# A helical minibinder against cytochrome b-c1 complex subunit 7-1

The binder covers a mostly helical surface of mitochondrial cytochrome b-c1 complex subunit 7-1 from seed plants. Leucines and methionines make up much of this surface, alongside tyrosines, a serine and several charged side chains.

Target sequence: MASLLKAFIDPKKNFLARMHMKAISTRLRRYGLRYDDLYDQYYSMDIKEAMNRLPREVVDARNQRLKRAMDLSMKHEYLPKDLQAVQTPFRGYLQDMLALVERESKEREALGALPLYQRTLP

Starting binder, 63 residues: SEETDKLYEMFKKAAEEAKGSPDAKKIVQRAALAYLNNIVIGDEPPSEEVREVLRALLELALN

Co-folded model of the target and the binder:
Amino acid sequence: MASLLKAFIDPKKNFLARMHMKAISTRLRRYGLRYDDLYDQYYSMDIKEAMNRLPREVVDARNQRLKRAMDLSMKHEYLPKDLQAVQTPFRGYLQDMLALVERESKEREALGALPLYQRTLP
Amino acid sequence: SEETDKLYEMFKKAAEEAKGSPDAKKIVQRAALAYLNNIVIGDEPPSEEVREVLRALLELALN
């Protein structure tokens, strides 16, 4: 028990998490995707609002990356290796906006909607 | 695999719902994102049956 807990806390034993992220990074580079491209706006209202606030150019670029990834996958192809190398799979564009939207939602609930919305009684 | 079969059934359902639906592009977008999430996070590539269904859906959505 104690040795398992020690391994869990040991920073050098985080290599399993790093291997998983490296595998995701490799797959994202192969298809020219970013992690943020994979959020589904119909999963939550906050994601939908964050997507609506993005500049049109950012949304258009996301859509083009999605189309390219689908085409590559259907053809059983990857991006050329030189293009894979210059991809930035974890450079986000949605997560910062999503955090802002989530904070605004919490502030709105705190200012007056929460008691009525959650039916909180005195 | 079990994940590949589940993805195939999801795309097949999305194709049925998109047929005659005014929200066809939204349904196809959700299916495409589920597919891409599977190939990025999952361990297996989709089958040729899944690719055929996806090709048909993309033709509906991309035009």
């Amino acid at each position: 028990m104690a040795s398992l807990l020690k391994a869990f806390i040991d920073p050098k034993k985080n290599f399993l998490a790093r291997m998983h992220m490296k595998a995701i990074s490799t797959r994202l580079r192969r298809y020219g995707l970013r992690y943020d491209d994979l959020y589904d706006q119909y999963y939550s209202m906050d994601i939908k609002e964050a997507m609506n606030r993005l500049p049109r150019e950012v949304v258009d670029a996301r859509n083009q990356r999605l189309k390219r990834a689908m085409d590559l996958s259907m053809k059983h192809e990857y991006l050329p290796k030189d293009l894979q190398a210059v991809q930035t799979p974890f450079r986000g564009y949605l997560q910062d906006m999503l955090a802002l939207v989530e904070r605004e939602s919490k502030e709105r609930e705190a200012l007056g909607a929460l008691p009525l919305y959650q039916r909180t009684l005195p | 695999s079990e994940e590949t079969d589940k993805l195939y059934e999801m795309f097949k359902k999305a194709a049925e719902e998109a047929k005659g639906s005014p929200d066809a592009k939204k349904i196809v977008q959700r299916a495409a994102l589920a597919y891409l999430n599977n190939i990025v996070i999952g361990d297996e590539p989709p089958s040729e049956e899944v690719r055929e269904v996806l090709r048909a859906l993309l033709e509906l959505a991309l035009n």

The binder's second helix runs across the site, from target D40 and Y42 to target R27, while its third helix lies against target M70, M74 and H76. All structures and outcomes here are computed predictions, not laboratory measurements. Each variant is built on the incumbent, the best design so far, and compared with it. Substitutions are always in the binder, and target residues are marked as such.

## The second and third helices

V40→Y with R51→T — predicted call: far worse. In the incumbent, V40 rests against target L28 and L38, and R51 hydrogen-bonds to target S73. The variant cannot be placed reliably on the target. Tyrosine may be too bulky for the leucine patch, and threonine too short to reach the serine.

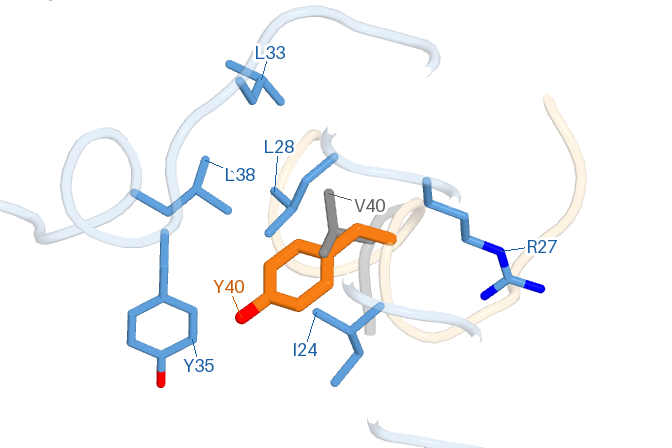
V40→Y, with the old side chain in gray, the new one in orange and target residues, including R27, L28 and L38, in blue. Dashes in these pictures mark polar contacts in a single prediction; only those that persist from model to model count as bonds in the text.

The binder bearing Y35→P and R51→Q is predicted to engage the target far less tightly than the incumbent does. Both original residues hydrogen-bond to target S73, and binder Y35 also leans on target M70. No dependable bound structure emerges. Proline lacks a backbone NH, so it may distort the second helix besides removing the ring.

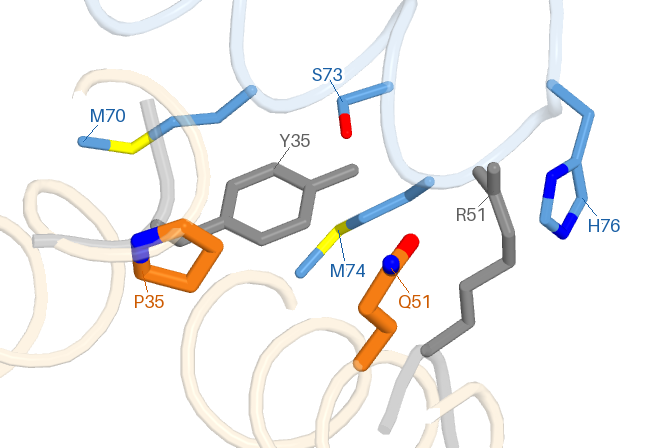
Y35→P and R51→Q near target M70, S73, M74 and H76.

The computed outcome of R30→L with L54→G is a loss of engagement. R30 forms a salt bridge with target D40, and L54 covers target M70 and M74. The variant's position is uncertain, but leucine cannot pair with a charge and glycine offers no side chain for packing, so either substitution could be responsible.

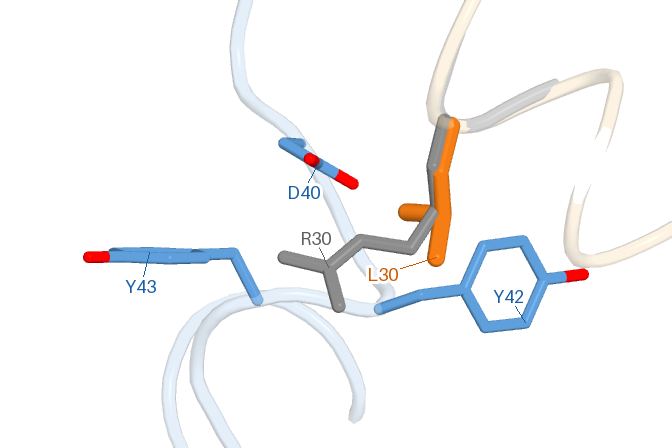
R30→L near target D40, Y42 and Y43.

With Y35→K and I41→D, the binder is expected to grip the target worse. Lysine replaces the ring that meets target M70 and S73, and aspartate replaces an isoleucine that only grazes target R27. The new contacts are unresolved, though bringing charges near a largely nonpolar surface is plausibly costly.

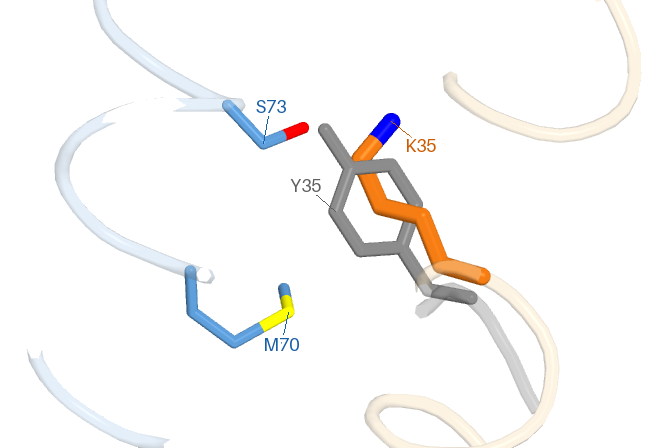
Y35→K beside target M70 and S73.

## Along the nonpolar face

The combination of A32→M, V40→I and A61→L likely favors complex formation. M32 keeps alanine's contact with target M70 and also reaches target L66. I40 retains valine's backbone hydrogen bond to target R27 and its packing against target L28 and L38, adding packing against target R27 and L33. L61 makes no lasting contact, and L36 loses target A69. The larger side chains at 32 and 40 probably fill the interface better, though their contributions cannot be separated. All three substitutions carry forward.

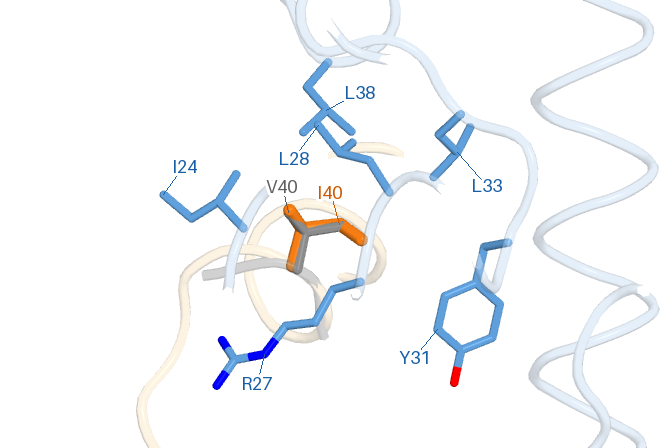
V40→I among target R27, L28, L33 and L38.

A31→D with M32→A — predicted call: far worse. The reversion removes the side chain that reaches target L66, and no reliable complex is found. Since the starting design has a defined interface with alanine at 32, aspartate may share the blame. A31 has no steady target partner, but a charge there could disturb the binder's own fold.

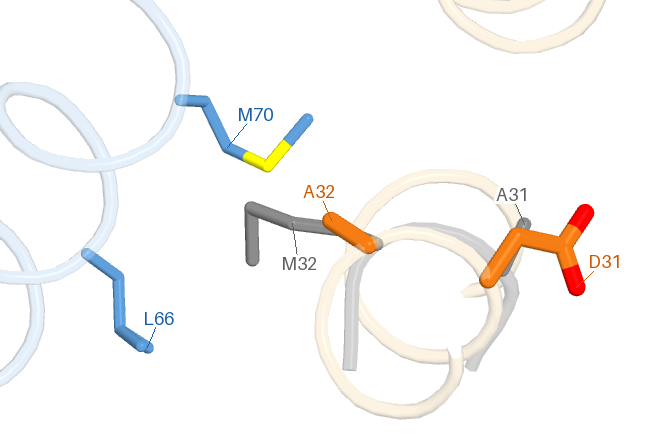
A31→D and M32→A near target L66 and M70.

The binder bearing K26→L, Y35→V and R55→W is modelled as engaging less tightly than the incumbent. L26 still touches target Y42. V35 keeps target M70 but loses target M74 and the hydrogen bond to target S73. W55 lies against target D71 and M74, without arginine's hydrogen bond to the latter's backbone. The added packing apparently fails to repay these losses.

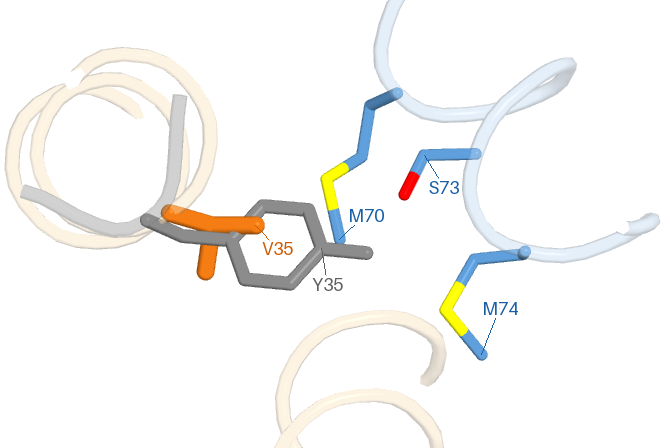
Y35→V beside target M70, S73 and M74.

For L36→P with E48→I, the predicted outcome is a large loss of engagement. In the incumbent, L36 sits on target M70 and E48 hydrogen-bonds to target H76. The variant has no trustworthy placement. Proline probably disrupts the main contact helix, and isoleucine's side chain cannot replace the hydrogen bond.

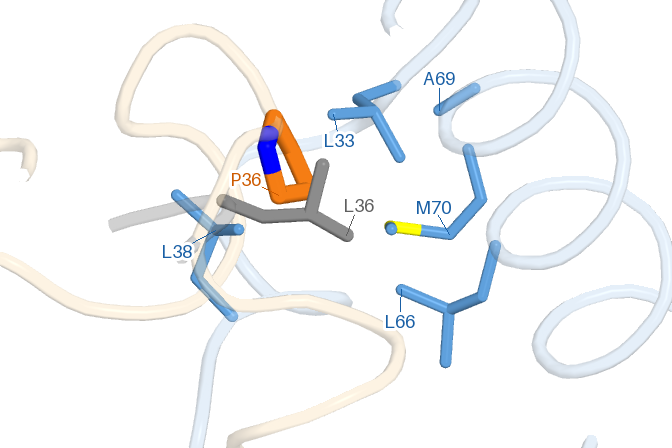
L36→P, laid onto the incumbent's pose, near target L33, L38, L66, A69 and M70.

## The second helix and the loop beyond it

With Q29→Y and P45→E, the binder is predicted to grip the target better. Position 29 gives up a hydrogen bond to target Q41 and gains no steady partner in this structure, while E45 in the loop only brushes target Y31 and Y78. These contacts do not explain the gain. It may be indirect, since I41 now meets target I24 and L38, and L36 meets target L33. Both substitutions join the incumbent.

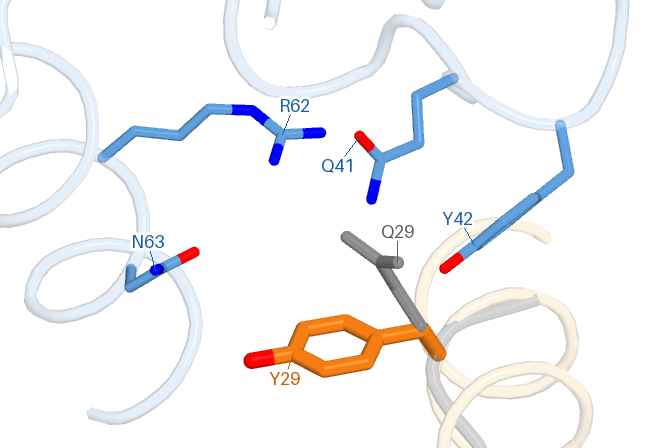
Q29→Y near target Q41, Y42 and R62.

The set K26→M, M32→L and L36→Y likely disfavors complex formation. M26 preserves the contact with target Y42, but L32 no longer reaches target L66. Y36 hydrogen-bonds to target S73 and to the backbone of target A69 and M70. Meanwhile, binder Y35 loses its own bond to that serine and its packing against target M70 and M74. The new tyrosine seems to gain contacts at its neighbor's expense.

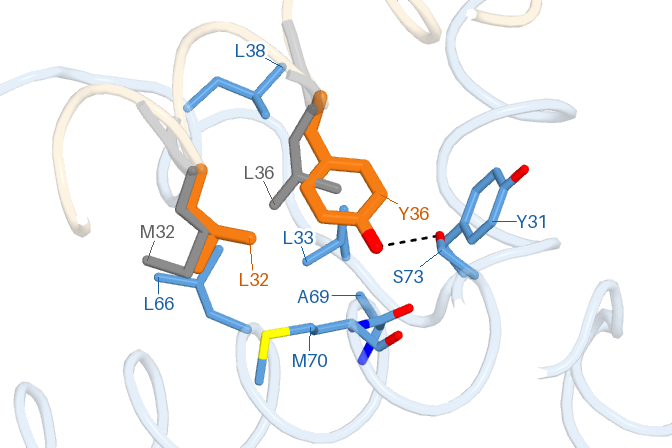
L36→Y and M32→L among target Y31, L66, A69, M70 and S73.

D43→G with V53→A — predicted call: better. The loop loses its salt bridge to target R27, but the backbone of I39 gains a hydrogen bond to that arginine. Position 53 has no regular target contact before or after. Glycine's flexibility may let the end of the helix settle around the arginine, although an effect of A53 cannot be excluded. Both substitutions are kept.

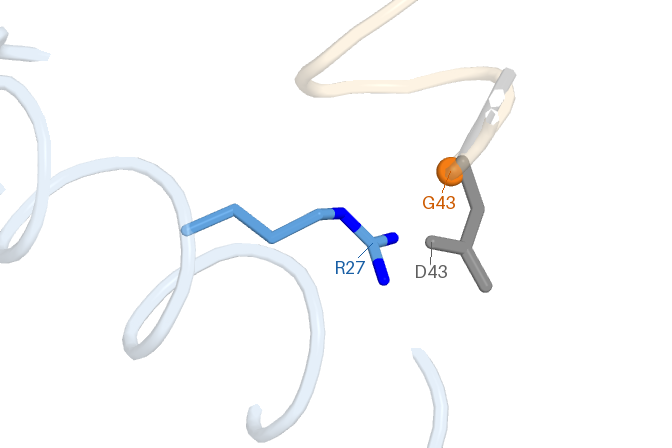
D43→G beside target R27.

## The target's leucine and methionine patches

The binder bearing I40→V and L57→I is expected to engage far less tightly than the incumbent. V40 keeps the backbone hydrogen bond but no longer packs against target R27 and L33. Neither residue at 57 contacts the target consistently. Isoleucine's extra carbon at 40 therefore looks valuable, though the change at 57 could act through the binder's fold.

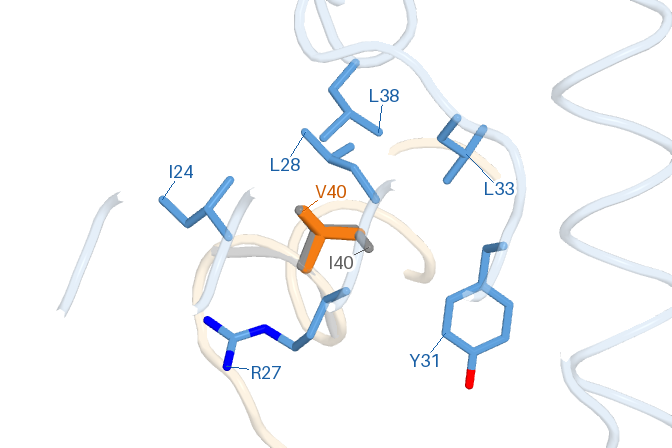
I40→V among target R27, L28, L33 and L38.

The modelled outcome of L33→I with L54→A is a loss of engagement. Binder I33 stays against target D40 and adds target L66, whereas A54 scarcely reaches target M70 and M74, which leucine covers. L58 picks up those methionines, but apparently does not compensate for the smaller side chain.

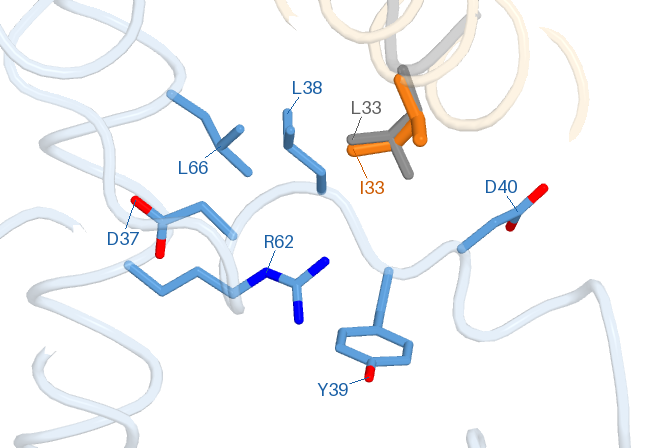
Binder L33→I near target L38, D40 and L66.

With Y35→L, L57→I and L62→R, the predicted grip is far worse. L35 only skims target M70, losing tyrosine's contact with target M74 and its hydrogen bond to target S73. Positions 57 and 62 remain without steady target partners. The missing tyrosine is the most visible explanation, though it is not isolated here.

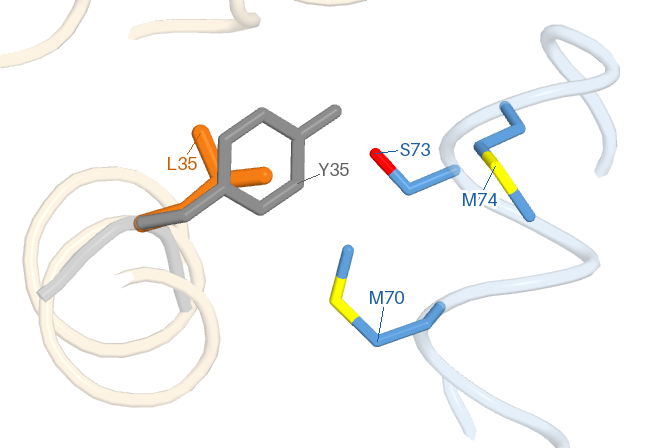
Y35→L beside target M70, S73 and M74.

A34→K with L57→I likely disfavors complex formation. Neither position holds a target contact before or after, so the contacts offer no explanation. Every variant containing L57→I loses, perhaps because β-branched isoleucine suits the third helix less well, but it always comes with other substitutions.

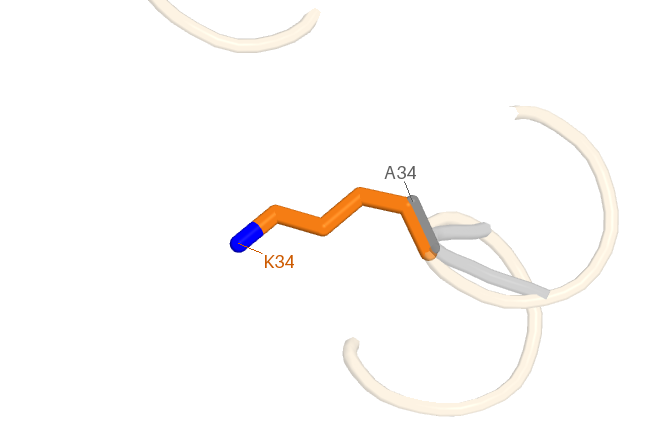
A34→K, with no target residue close enough to be drawn.

Y35→V, I41→M and R51→D — predicted call: far worse. V35 again retains only target M70. M41 keeps target I24 but trades target L38 for the target's own Y35. D51 still hydrogen-bonds to target H76 but loses target S73 and M74, and E48 loses its bond to that histidine. The combined damage around target S73 to H76 is a plausible cause.

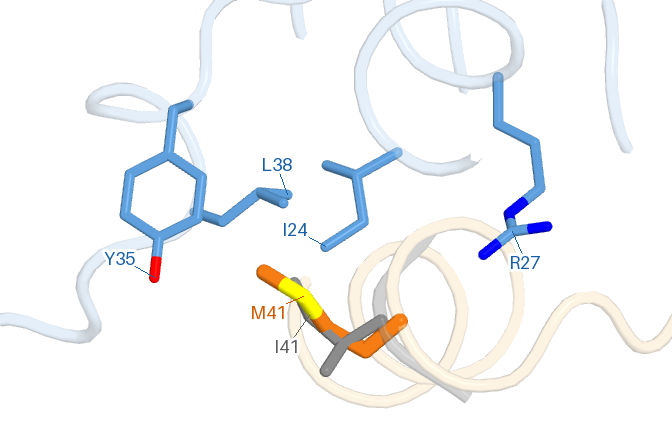
I41→M among target I24, R27, Y35 and L38.

The binder bearing Y29→N and I40→Q is computed to engage less tightly than the incumbent. In the current incumbent, Y29 lies against target Q41 and Y42 and hydrogen-bonds to target R62. N29 keeps target Y42 and bonds to target D40 instead. Q40 retains all of isoleucine's partners and adds a hydrogen bond to the backbone of target L28. Burying a polar amide among leucines may cost more than that bond returns, and the lost ring may also matter.

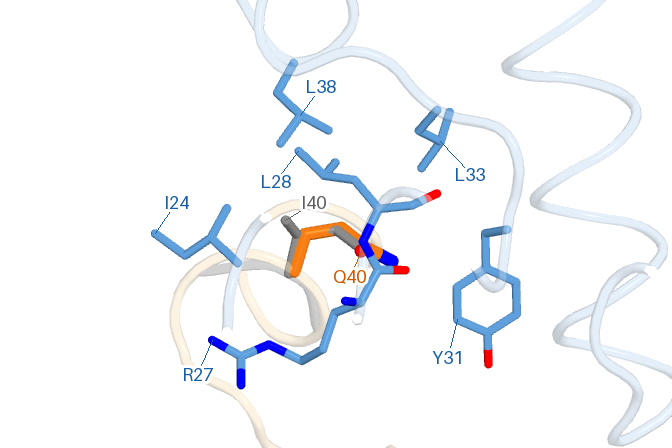
I40→Q among target R27, L28, L33 and L38.

## The whole interface

The best design carries Q29→Y, A32→M, V40→I, D43→G, P45→E, V53→A and A61→L. It is predicted to engage the target far better than the starting binder, with a confidently modelled interface.

Final sequence: SEETDKLYEMFKKAAEEAKGSPDAKKIVYRAMLAYLNNIIIGGEEPSEEVREALRALLELLLN

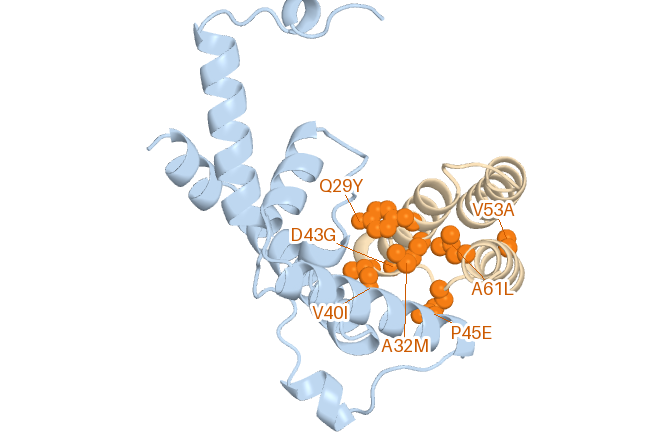
The final complex, with the target in pale blue, the binder in pale orange and side chains that differ from the start as orange spheres.

The predictions favor an unbroken second helix with a well-filled nonpolar face, although each preference is inferred from substitutions made in groups. Methionine at binder position 32 spans target L66 and M70, and isoleucines at 40 and 41 cover the patch around target I24, L28 and L38. Leucines at 36 and 54 meet target M70. Tyrosine at 35 combines packing on the target's methionines with a hydrogen bond to target S73, and every variant replacing it fares worse.

Around this core, the predictions favor polar side chains long enough to reach their partners: R30 for target D40, Y29 for target R62, E45 for target Y78, and E48, R51 and R55 for the target stretch from S73 to H76. Target R27 is held by the backbone of binder I39 and I40, so the salt bridge from position 43 appears dispensable.

They disfavor proline in the contact helix, smaller or polar residues on the nonpolar face, and tyrosine at 36 or 40. They also argue for caution with new charges at 31 and 34 and with isoleucine at 57, even though these positions have no steady contact with the target.